Substitutions in a nanobody designed against diaminobutyrate-2-oxoglutarate aminotransferase

The starting design is a 112-residue nanobody (VHH) that sits against a largely helical face of diaminobutyrate-2-oxoglutarate aminotransferase from Gammaproteobacteria. All structures and binding outcomes described here are predictions, with no experimental measurement behind them.

Target sequence: MHTCEDLIRVFNALFLNTEATELEGGGVEPIYQPSTGAGRAHKIVFTSDYFSSGLHEVAHWCLAGKERRKQIDFGYWYNPDGRTAVQQQEFERVEVKPQAIEWFFSKSVGIKFRVSADNLQNDLGASVAFKRAVYTQTLAYIQNGLPTRAARFSEALREFYRKAPLSNENFSYSDL

Starting nanobody sequence: EVQLVESGGGLVQAGGSLRLSCVASGIDLDRWAMAWYRQPPGNERDWVATIFLRTIMYADSVKGRFTVSRDNAKNTLYLQMNSLEPEDTATYYCWDLDNRIWGQGTLVTVSS

Folding the sequences together gives this model.
Amino acid sequence: MHTCEDLIRVFNALFLNTEATELEGGGVEPIYQPSTGAGRAHKIVFTSDYFSSGLHEVAHWCLAGKERRKQIDFGYWYNPDGRTAVQQQEFERVEVKPQAIEWFFSKSVGIKFRVSADNLQNDLGASVAFKRAVYTQTLAYIQNGLPTRAARFSEALREFYRKAPLSNENFSYSDL
Amino acid sequence: EVQLVESGGGLVQAGGSLRLSCVASGIDLDRWAMAWYRQPPGNERDWVATIFLRTIMYADSVKGRFTVSRDNAKNTLYLQMNSLEPEDTATYYCWDLDNRIWGQGTLVTVSS
Repeated sequence: MHTCEDLIRVFNALFLNTEATELEGGGVEPIYQPSTGAGRAHKIVFTSDYFSSGLHEVAHWCLAGKERRKQIDFGYWYNPDGRTAVQQQEFERVEVKPQAIEWFFSKSVGIKFRVSADNLQNDLGASVAFKRAVYTQTLAYIQNGLPTRAARFSEALREFYRKAPLSNENFSYSDL
Repeated sequence: EVQLVESGGGLVQAGGSLRLSCVASGIDLDRWAMAWYRQPPGNERDWVATIFLRTIMYADSVKGRFTVSRDNAKNTLYLQMNSLEPEDTATYYCWDLDNRIWGQGTLVTVSS
């Protein structure tokens, strides 16, 4: 059983004190909220209490640089009413790395990963080019390693969910 | 009911060592996030270390000098403090991150 409470527990155990950041579910929309003062944590809020939504937001956070983590962040190209084809291409380009990381997280907890072109309101689906890019990026992360925060989170997830270390065999293009 | 009881505090010379214990009841230390915090006199509580599963994280100020461990059979969390400095003088608390429960604290005084 995969619960948002357990996802929050794993995240907060690792990052509340080391990164002054906590994970919170139940948002209307995904948002990163920087701390409002000394002794207060930054918040990653994920939407609708779906476990996979939490993984998605953490994946983005793991790639966010120091300066971006000082600002409120609703995500790149957030559009509740959908995207044009041009906006969709740009969304897909910036989503390659976060979704490759999310795939690692999904495997680390033992759930199915679904490549997402999600804009909350529009079902445009993922292009073949986007799926190939996500797969290629995932193989690169297997070979070269995940970003530091992502590696820590993936390792803790595997330990919490009692999953084996991941390798090439765990990632198949046909699953996308 | 979750309860945390710290012990092992006392007076020690600078450069000395001390081991704190936190006996827990009502929780499973093996799978729960536990932390050590300390409160220097007249100051706010500062994070010292966190243990979760096999991962242990330390504040920069204590890294290399302090070691966290646990004994699951005794449901006890330990903080081994070596190379103590006067700046380590504080009341030390164990903390359950999941239930947000503090222990009563144990005073450590490091004399120069």

Residues are numbered sequentially along each chain, not by an antibody scheme. In CDR2, F52 lies against the target's V10, A13 and F160, L53 against its E159 and F160, and T55 and M57 against its L14, while R54 forms a salt bridge with its E159. In CDR1, R31 and A33 reach target F160 and A13, respectively. D98 of CDR3 pairs with target R9, and framework residues Y37 and W47 meet target N17. Each mutant is built on, and compared with, the best design so far, called the template.

The predicted consequence of F52S with R100K is greatly weakened binding, and the mutant cannot be placed reliably. Serine is too small and polar to cover target V10, A13 and F160 as F52 does. Since R100 in CDR3 has no steady contact to lose, the missing hydrophobic bulk is the likelier cause.

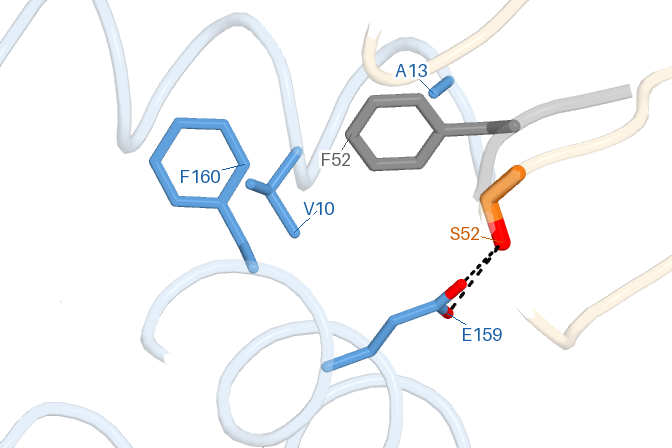
F52S beside target V10, A13, E159 and F160, with the old side chain gray, the new one orange and target residues blue. These views use one predicted model apiece and draw its polar contacts as dashes; a bond that most other predictions lack is treated as absent in the text.

F52L with M57Q improves predicted affinity for the target. L52 keeps the contacts of phenylalanine and adds the target's R9, while Q57 stays against target L14 and T18 and gains a hydrogen bond to R152. Packing on target A13 also passes from the binder's A33 to its T50. A better-fitting hydrophobe, the new polar bond or both could be responsible, and both substitutions enter the template.

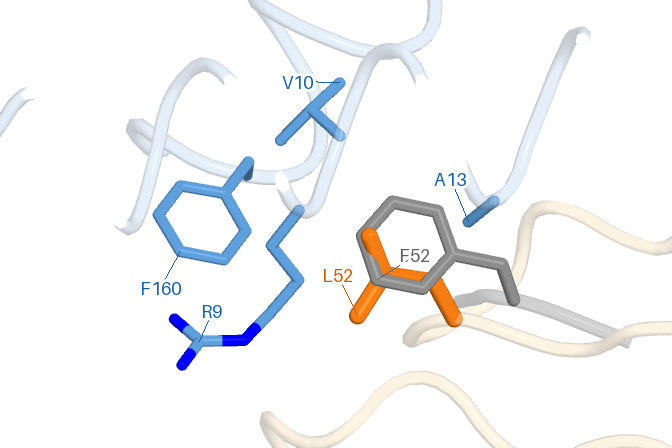
F52L with target R9, V10, A13 and F160.

Relative to this template, A33Y with R100H makes the modelled interaction much weaker, leaving no dependable docking arrangement. A33 only grazes target R9 and A13, but there may be no room there for a tyrosine ring. R100 now forms a salt bridge with target E22, which a shorter, mostly neutral histidine is unlikely to maintain.

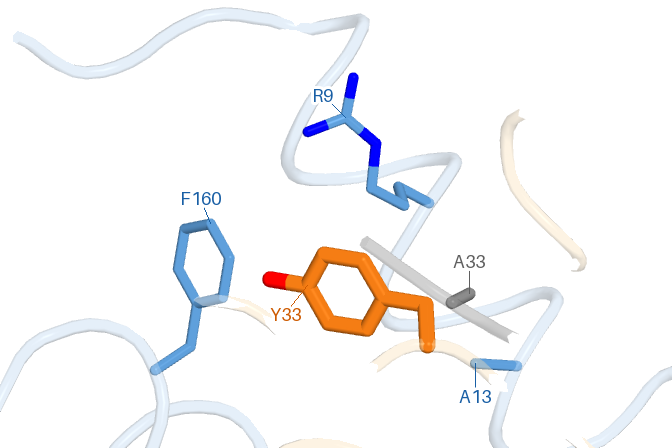
A33Y with target R9, A13 and F160.

The A33D and L53S mutant is predicted to be a far weaker binder than the template, and its position is uncertain. Aspartate brings a charge close to the target's nonpolar A13, while serine removes the bulk that L53 lays against target E159 and F160. Either could disrupt this greasy patch.

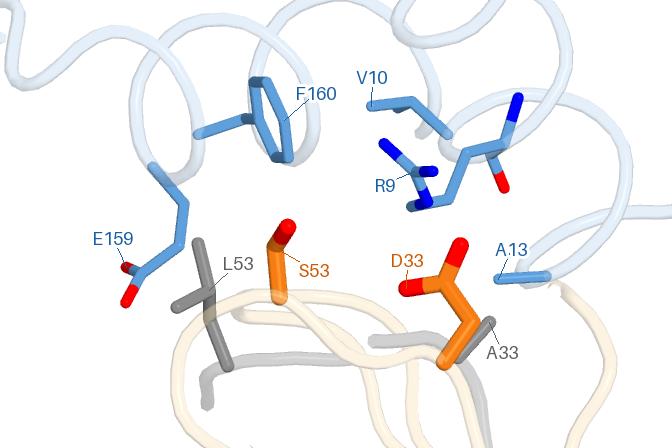
L53S and A33D, laid onto the earlier design's pose, with target R9, V10, A13, E159 and F160.

T50N with R54Y amounts to a large predicted setback. In CDR2, N50 trades packing on target A13 for hydrogen bonds to that residue's backbone and to N17. Y54 still rests on target E159 but cannot form a salt bridge. The binder also loses the hydrogen bond from R31 to target F160 and the packing of L53 on E159, so the new bonds apparently fail to make up for a looser hold on that helix.

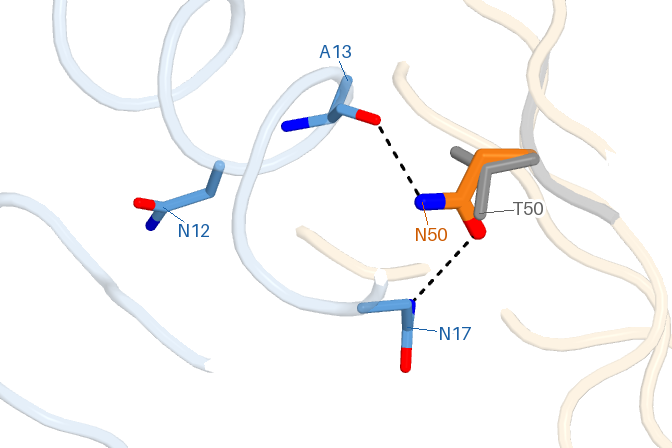
T50N with target N12, A13 and N17.

Introducing R31K and W32F brings no appreciable shift in predicted binding. R31 packs against target F160 and bonds to its backbone, but lies near the like charge of R162. K31 gives up all of this and bonds through its own backbone to target R9, against which F32 packs more fully than W32 did. Gains and losses may cancel, and the template is unchanged.

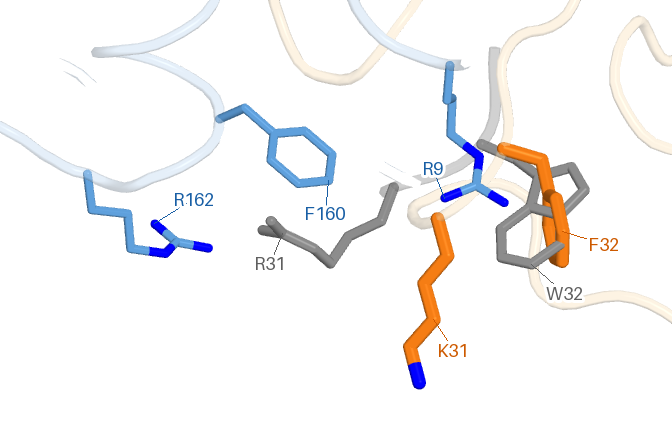
R31K and W32F with target R9, F160 and R162.

A33L with L97N results in sharply weakened predicted binding, with no trustworthy model of the complex. Both original residues touch the target only lightly, A33 at R9 and A13, and L97 of CDR3 at N12 and A13. Those contacts explain little, although leucine may crowd position 33 and asparagine may remove nonpolar support from CDR3.

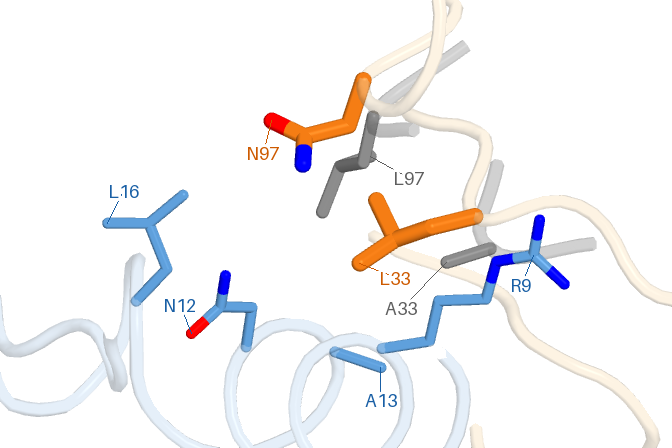
A33L and L97N with target R9, N12, A13 and L16.

L52I with L53N greatly weakens predicted affinity, and the nanobody finds no well-defined position. Isoleucine branches closer to the backbone than leucine and may fit less well among target R9, V10, A13 and F160. Asparagine, meanwhile, puts a polar amide where L53 covered target F160. The two effects cannot be separated.

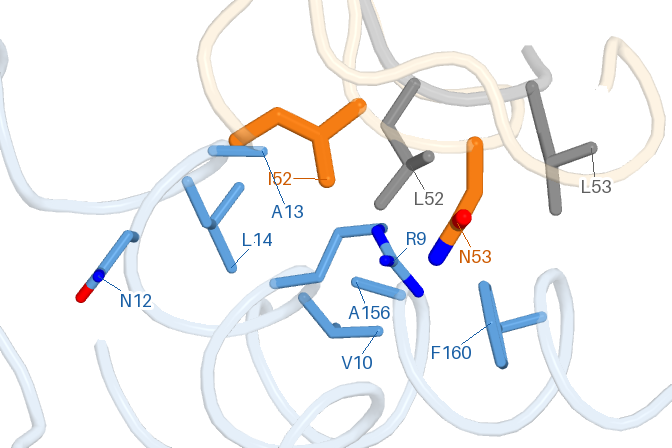
L52I and L53N, laid onto the earlier design's pose, with target R9, V10, N12, A13, L14, A156 and F160.

Compared with the template, Q57L with D98Q makes the predicted interaction stronger. L57 keeps the packing on target L14 but gives up T18 and the hydrogen bond to R152. Q98 loses the salt bridge to target R9 and merely brushes E5 and R9. The contacts alone do not explain the gain, though leucine may suit L14 better, and a neutral amide may cost less to desolvate than aspartate. Both substitutions are carried forward.

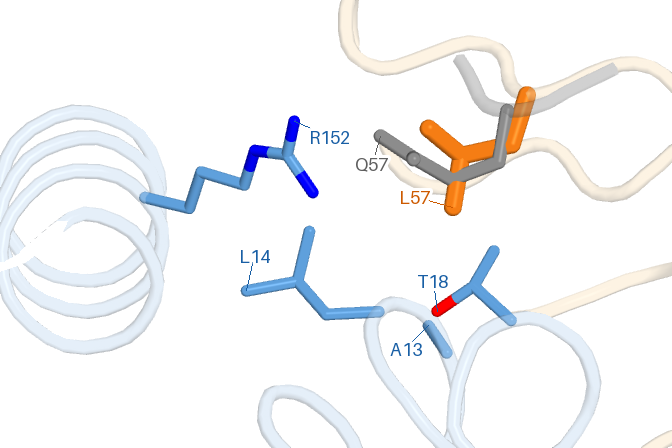
Q57L with target A13, L14, T18 and R152.

The mutant carrying A33L and L57Q is expected to bind much more weakly than the new template and has no reliable binding mode. Glutamine replaces the leucine on target L14, but an earlier template accommodated it there. Suspicion therefore falls mainly on the larger side chain at position 33, beside target R9 and A13.

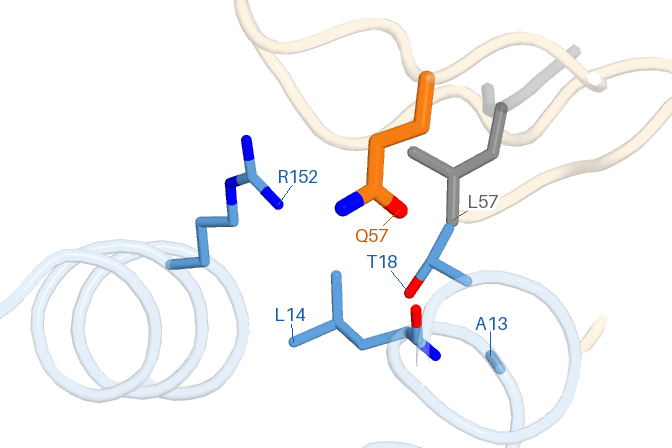
L57Q with target A13, L14, T18 and R152.

For R54P with L97Y, the prediction is a major setback, and the placement remains unresolved. R54 holds target E159 by packing, a salt bridge and a backbone hydrogen bond. Proline has neither a charge nor a backbone NH, and it may bend CDR2. Tyrosine also adds bulk where L97 now packs on target N12.

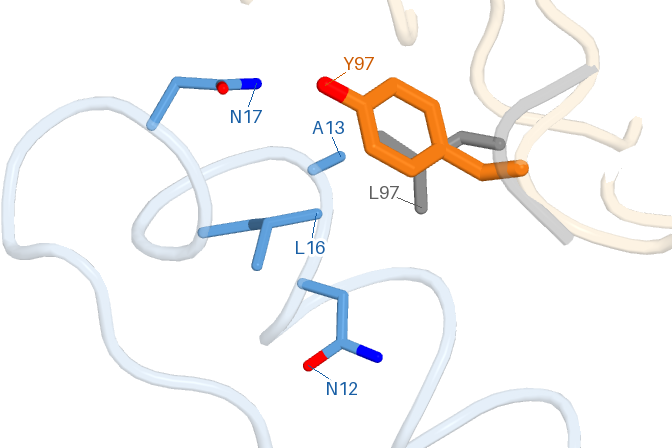
L97Y, laid onto the earlier design's pose, with target N12, A13, L16 and N17.

Introducing A33L and L97N into the current template produces a steep decline in predicted binding, as it did in the earlier one. Again no credible complex emerges. Crowding near target A13 and loss of the leucine against target N12 both remain plausible causes.

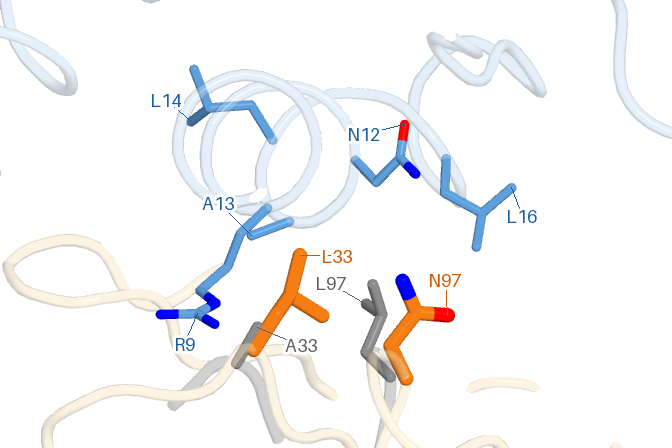
L97N and A33L, laid onto the earlier design's pose, with target R9, N12, A13, L14 and L16.

The computed consequence of L97Y with Q98D is much weaker binding. The nanobody shifts, with Y97 on target A13 instead of N12 and D98 skimming R9 and F160 without recovering its salt bridge. Binder W32 gains target V10 and F160, and L57 gains T18, but R31 loses F160 and T50 loses A13. Because earlier templates tolerated D98, the bulky tyrosine is the more likely source of the displacement.

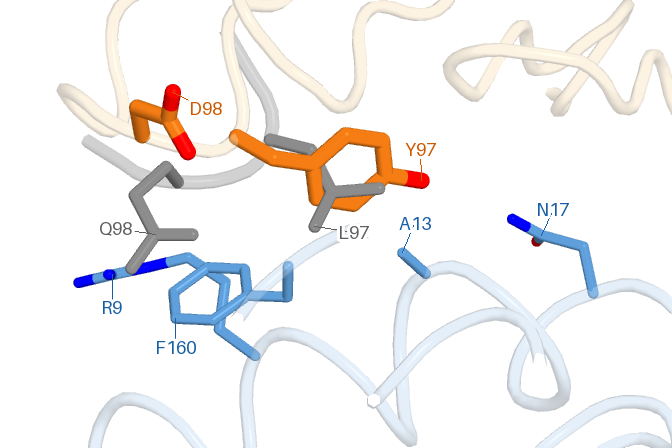
L97Y and Q98D, with the old binder laid onto the new pose, beside target R9, A13, N17 and F160.

R54H with L57M substantially lowers predicted affinity. H54 hydrogen-bonds to target E159 through both backbone and side chain, but lacks arginine's packing and salt bridge. M57 lies on target T18 instead of L14. Hydrogen bonding may be a poor replacement for the charge pair, although the lost L14 contact could also contribute.

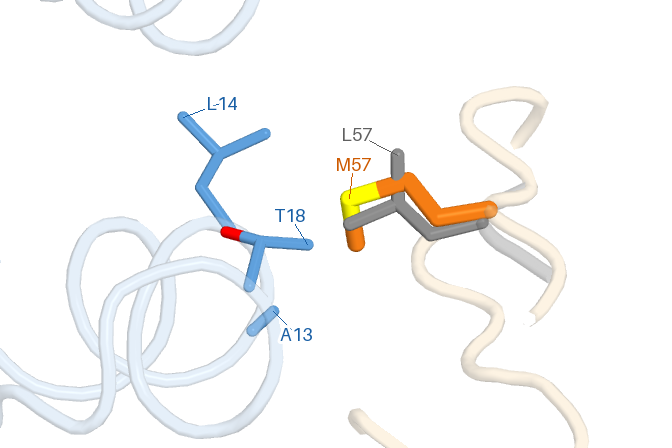
L57M with target A13, L14 and T18.

Relative to the template, L52V with L53I leaves the modelled interaction far weaker and the binding position in doubt. Both leucines pack against target F160, and both replacements remain hydrophobic but branch at the beta carbon. This suggests that reach and shape matter here in addition to nonpolar character.

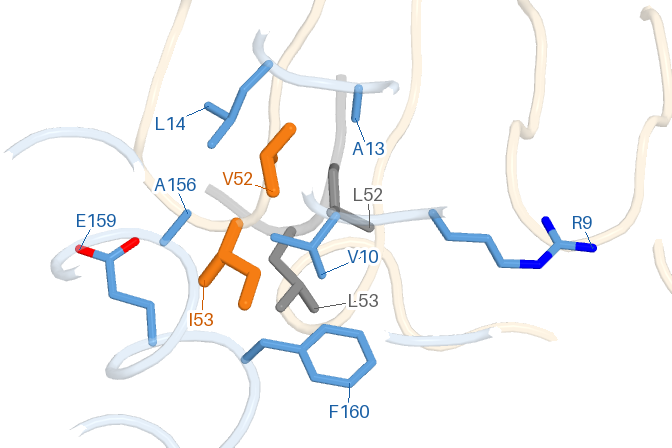
L52V and L53I with target R9, V10, A13, L14, A156, E159 and F160.

The R31K and L57R mutant is a much weaker binder in the prediction, which settles on no convincing arrangement. Lysine removes the arginine that engages target F160, a change tolerated earlier alongside W32F. R57 replaces the leucine on target L14 with a positive charge, and repulsion from the nearby target R152 may be the greater problem.

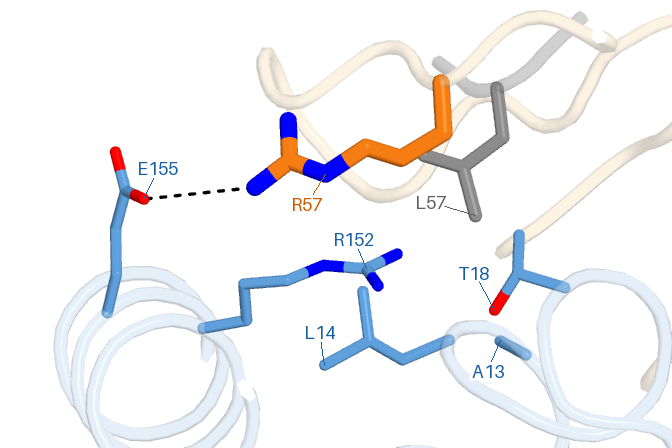
L57R with target A13, L14, T18, R152 and E155.

R31K with R54T is, by computation, a severe setback, with no secure placement on the target. It removes the arginines that hold the adjacent target residues F160 and E159. Threonine is short and uncharged, so it cannot reproduce the salt bridge, and lysine may compound that loss.

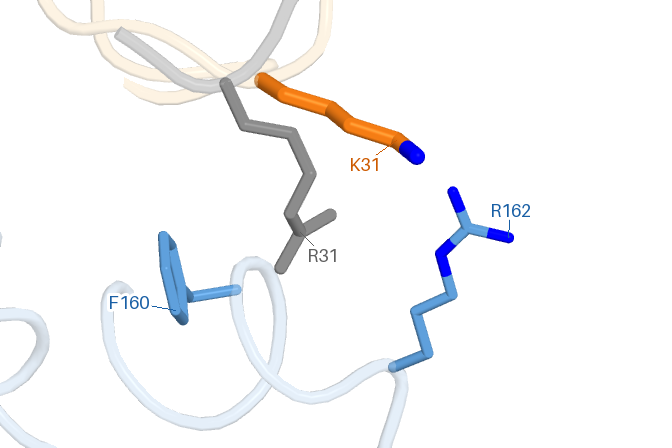
R31K with target F160 and R162.

Introducing R31E and A33E gives a large decline in predicted binding. E33 packs on target R9 and forms a salt bridge with it, but E31 loses target F160 and finds no lasting partner, even though its charge complements R162. The nanobody moves: W32 leaves target R9, W47 trades N17 and T18 for L14, and Y37 and T55 pack on N17 and F160, respectively. The new charge pair apparently cannot compensate for this rearrangement.

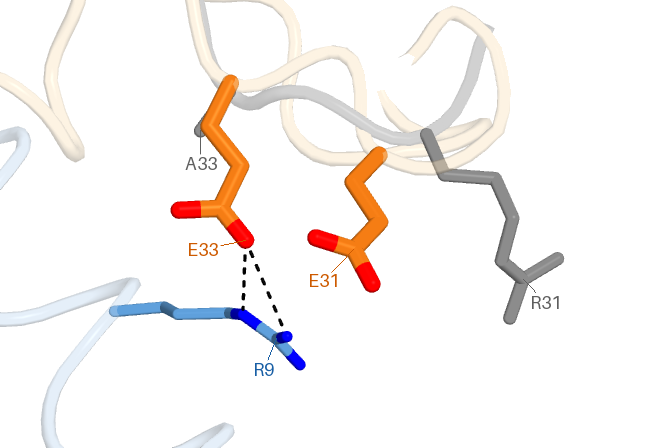
R31E and A33E, with the old binder laid onto the new pose, beside target R9.

The best design overall is thus the template formed by Q57L and D98Q, which differs from the start by F52L, M57L and D98Q. It is predicted to bind far better than the starting nanobody, although its modelled interface is only moderately certain.

Final nanobody sequence: EVQLVESGGGLVQAGGSLRLSCVASGIDLDRWAMAWYRQPPGNERDWVATILLRTILYADSVKGRFTVSRDNAKNTLYLQMNSLEPEDTATYYCWDLQNRIWGQGTLVTVSS

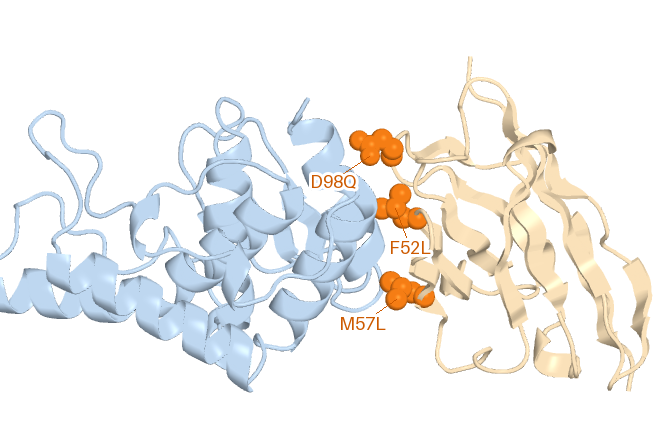
The whole final complex, with the target pale blue, the binder pale orange and side chains that differ from the start as orange spheres.

Because substitutions were made in pairs, the preferences of individual positions are inferences. The predictions favor a hydrophobic CDR2 surface against the target's helices, with L52 on R9, V10, A13 and F160, L53 on E159 and F160, T50 on A13, and L57 on L14. They also favor arginine at binder position 54, whose salt bridge with target E159 is accompanied by a hydrogen bond from T55. Position 33 appears to need a small side chain, position 97 suits leucine against target N12, and position 98 does well with neutral glutamine. Around this core, the best design has R31 on target F160, W32 on R9, Y37 and W47 on N17, W95 on L16, and R100 paired with E22.

The predictions disfavor polar or beta-branched residues at binder positions 52 and 53, larger or charged residues at 33, loss of the arginine at 54, a positive charge at 57, and tyrosine or asparagine at 97. New hydrogen bonds and salt bridges are no assurance of a gain. What the predictions favor most is well-fitted nonpolar packing on target V10, A13, L14 and F160, with the charge pair to E159 kept intact.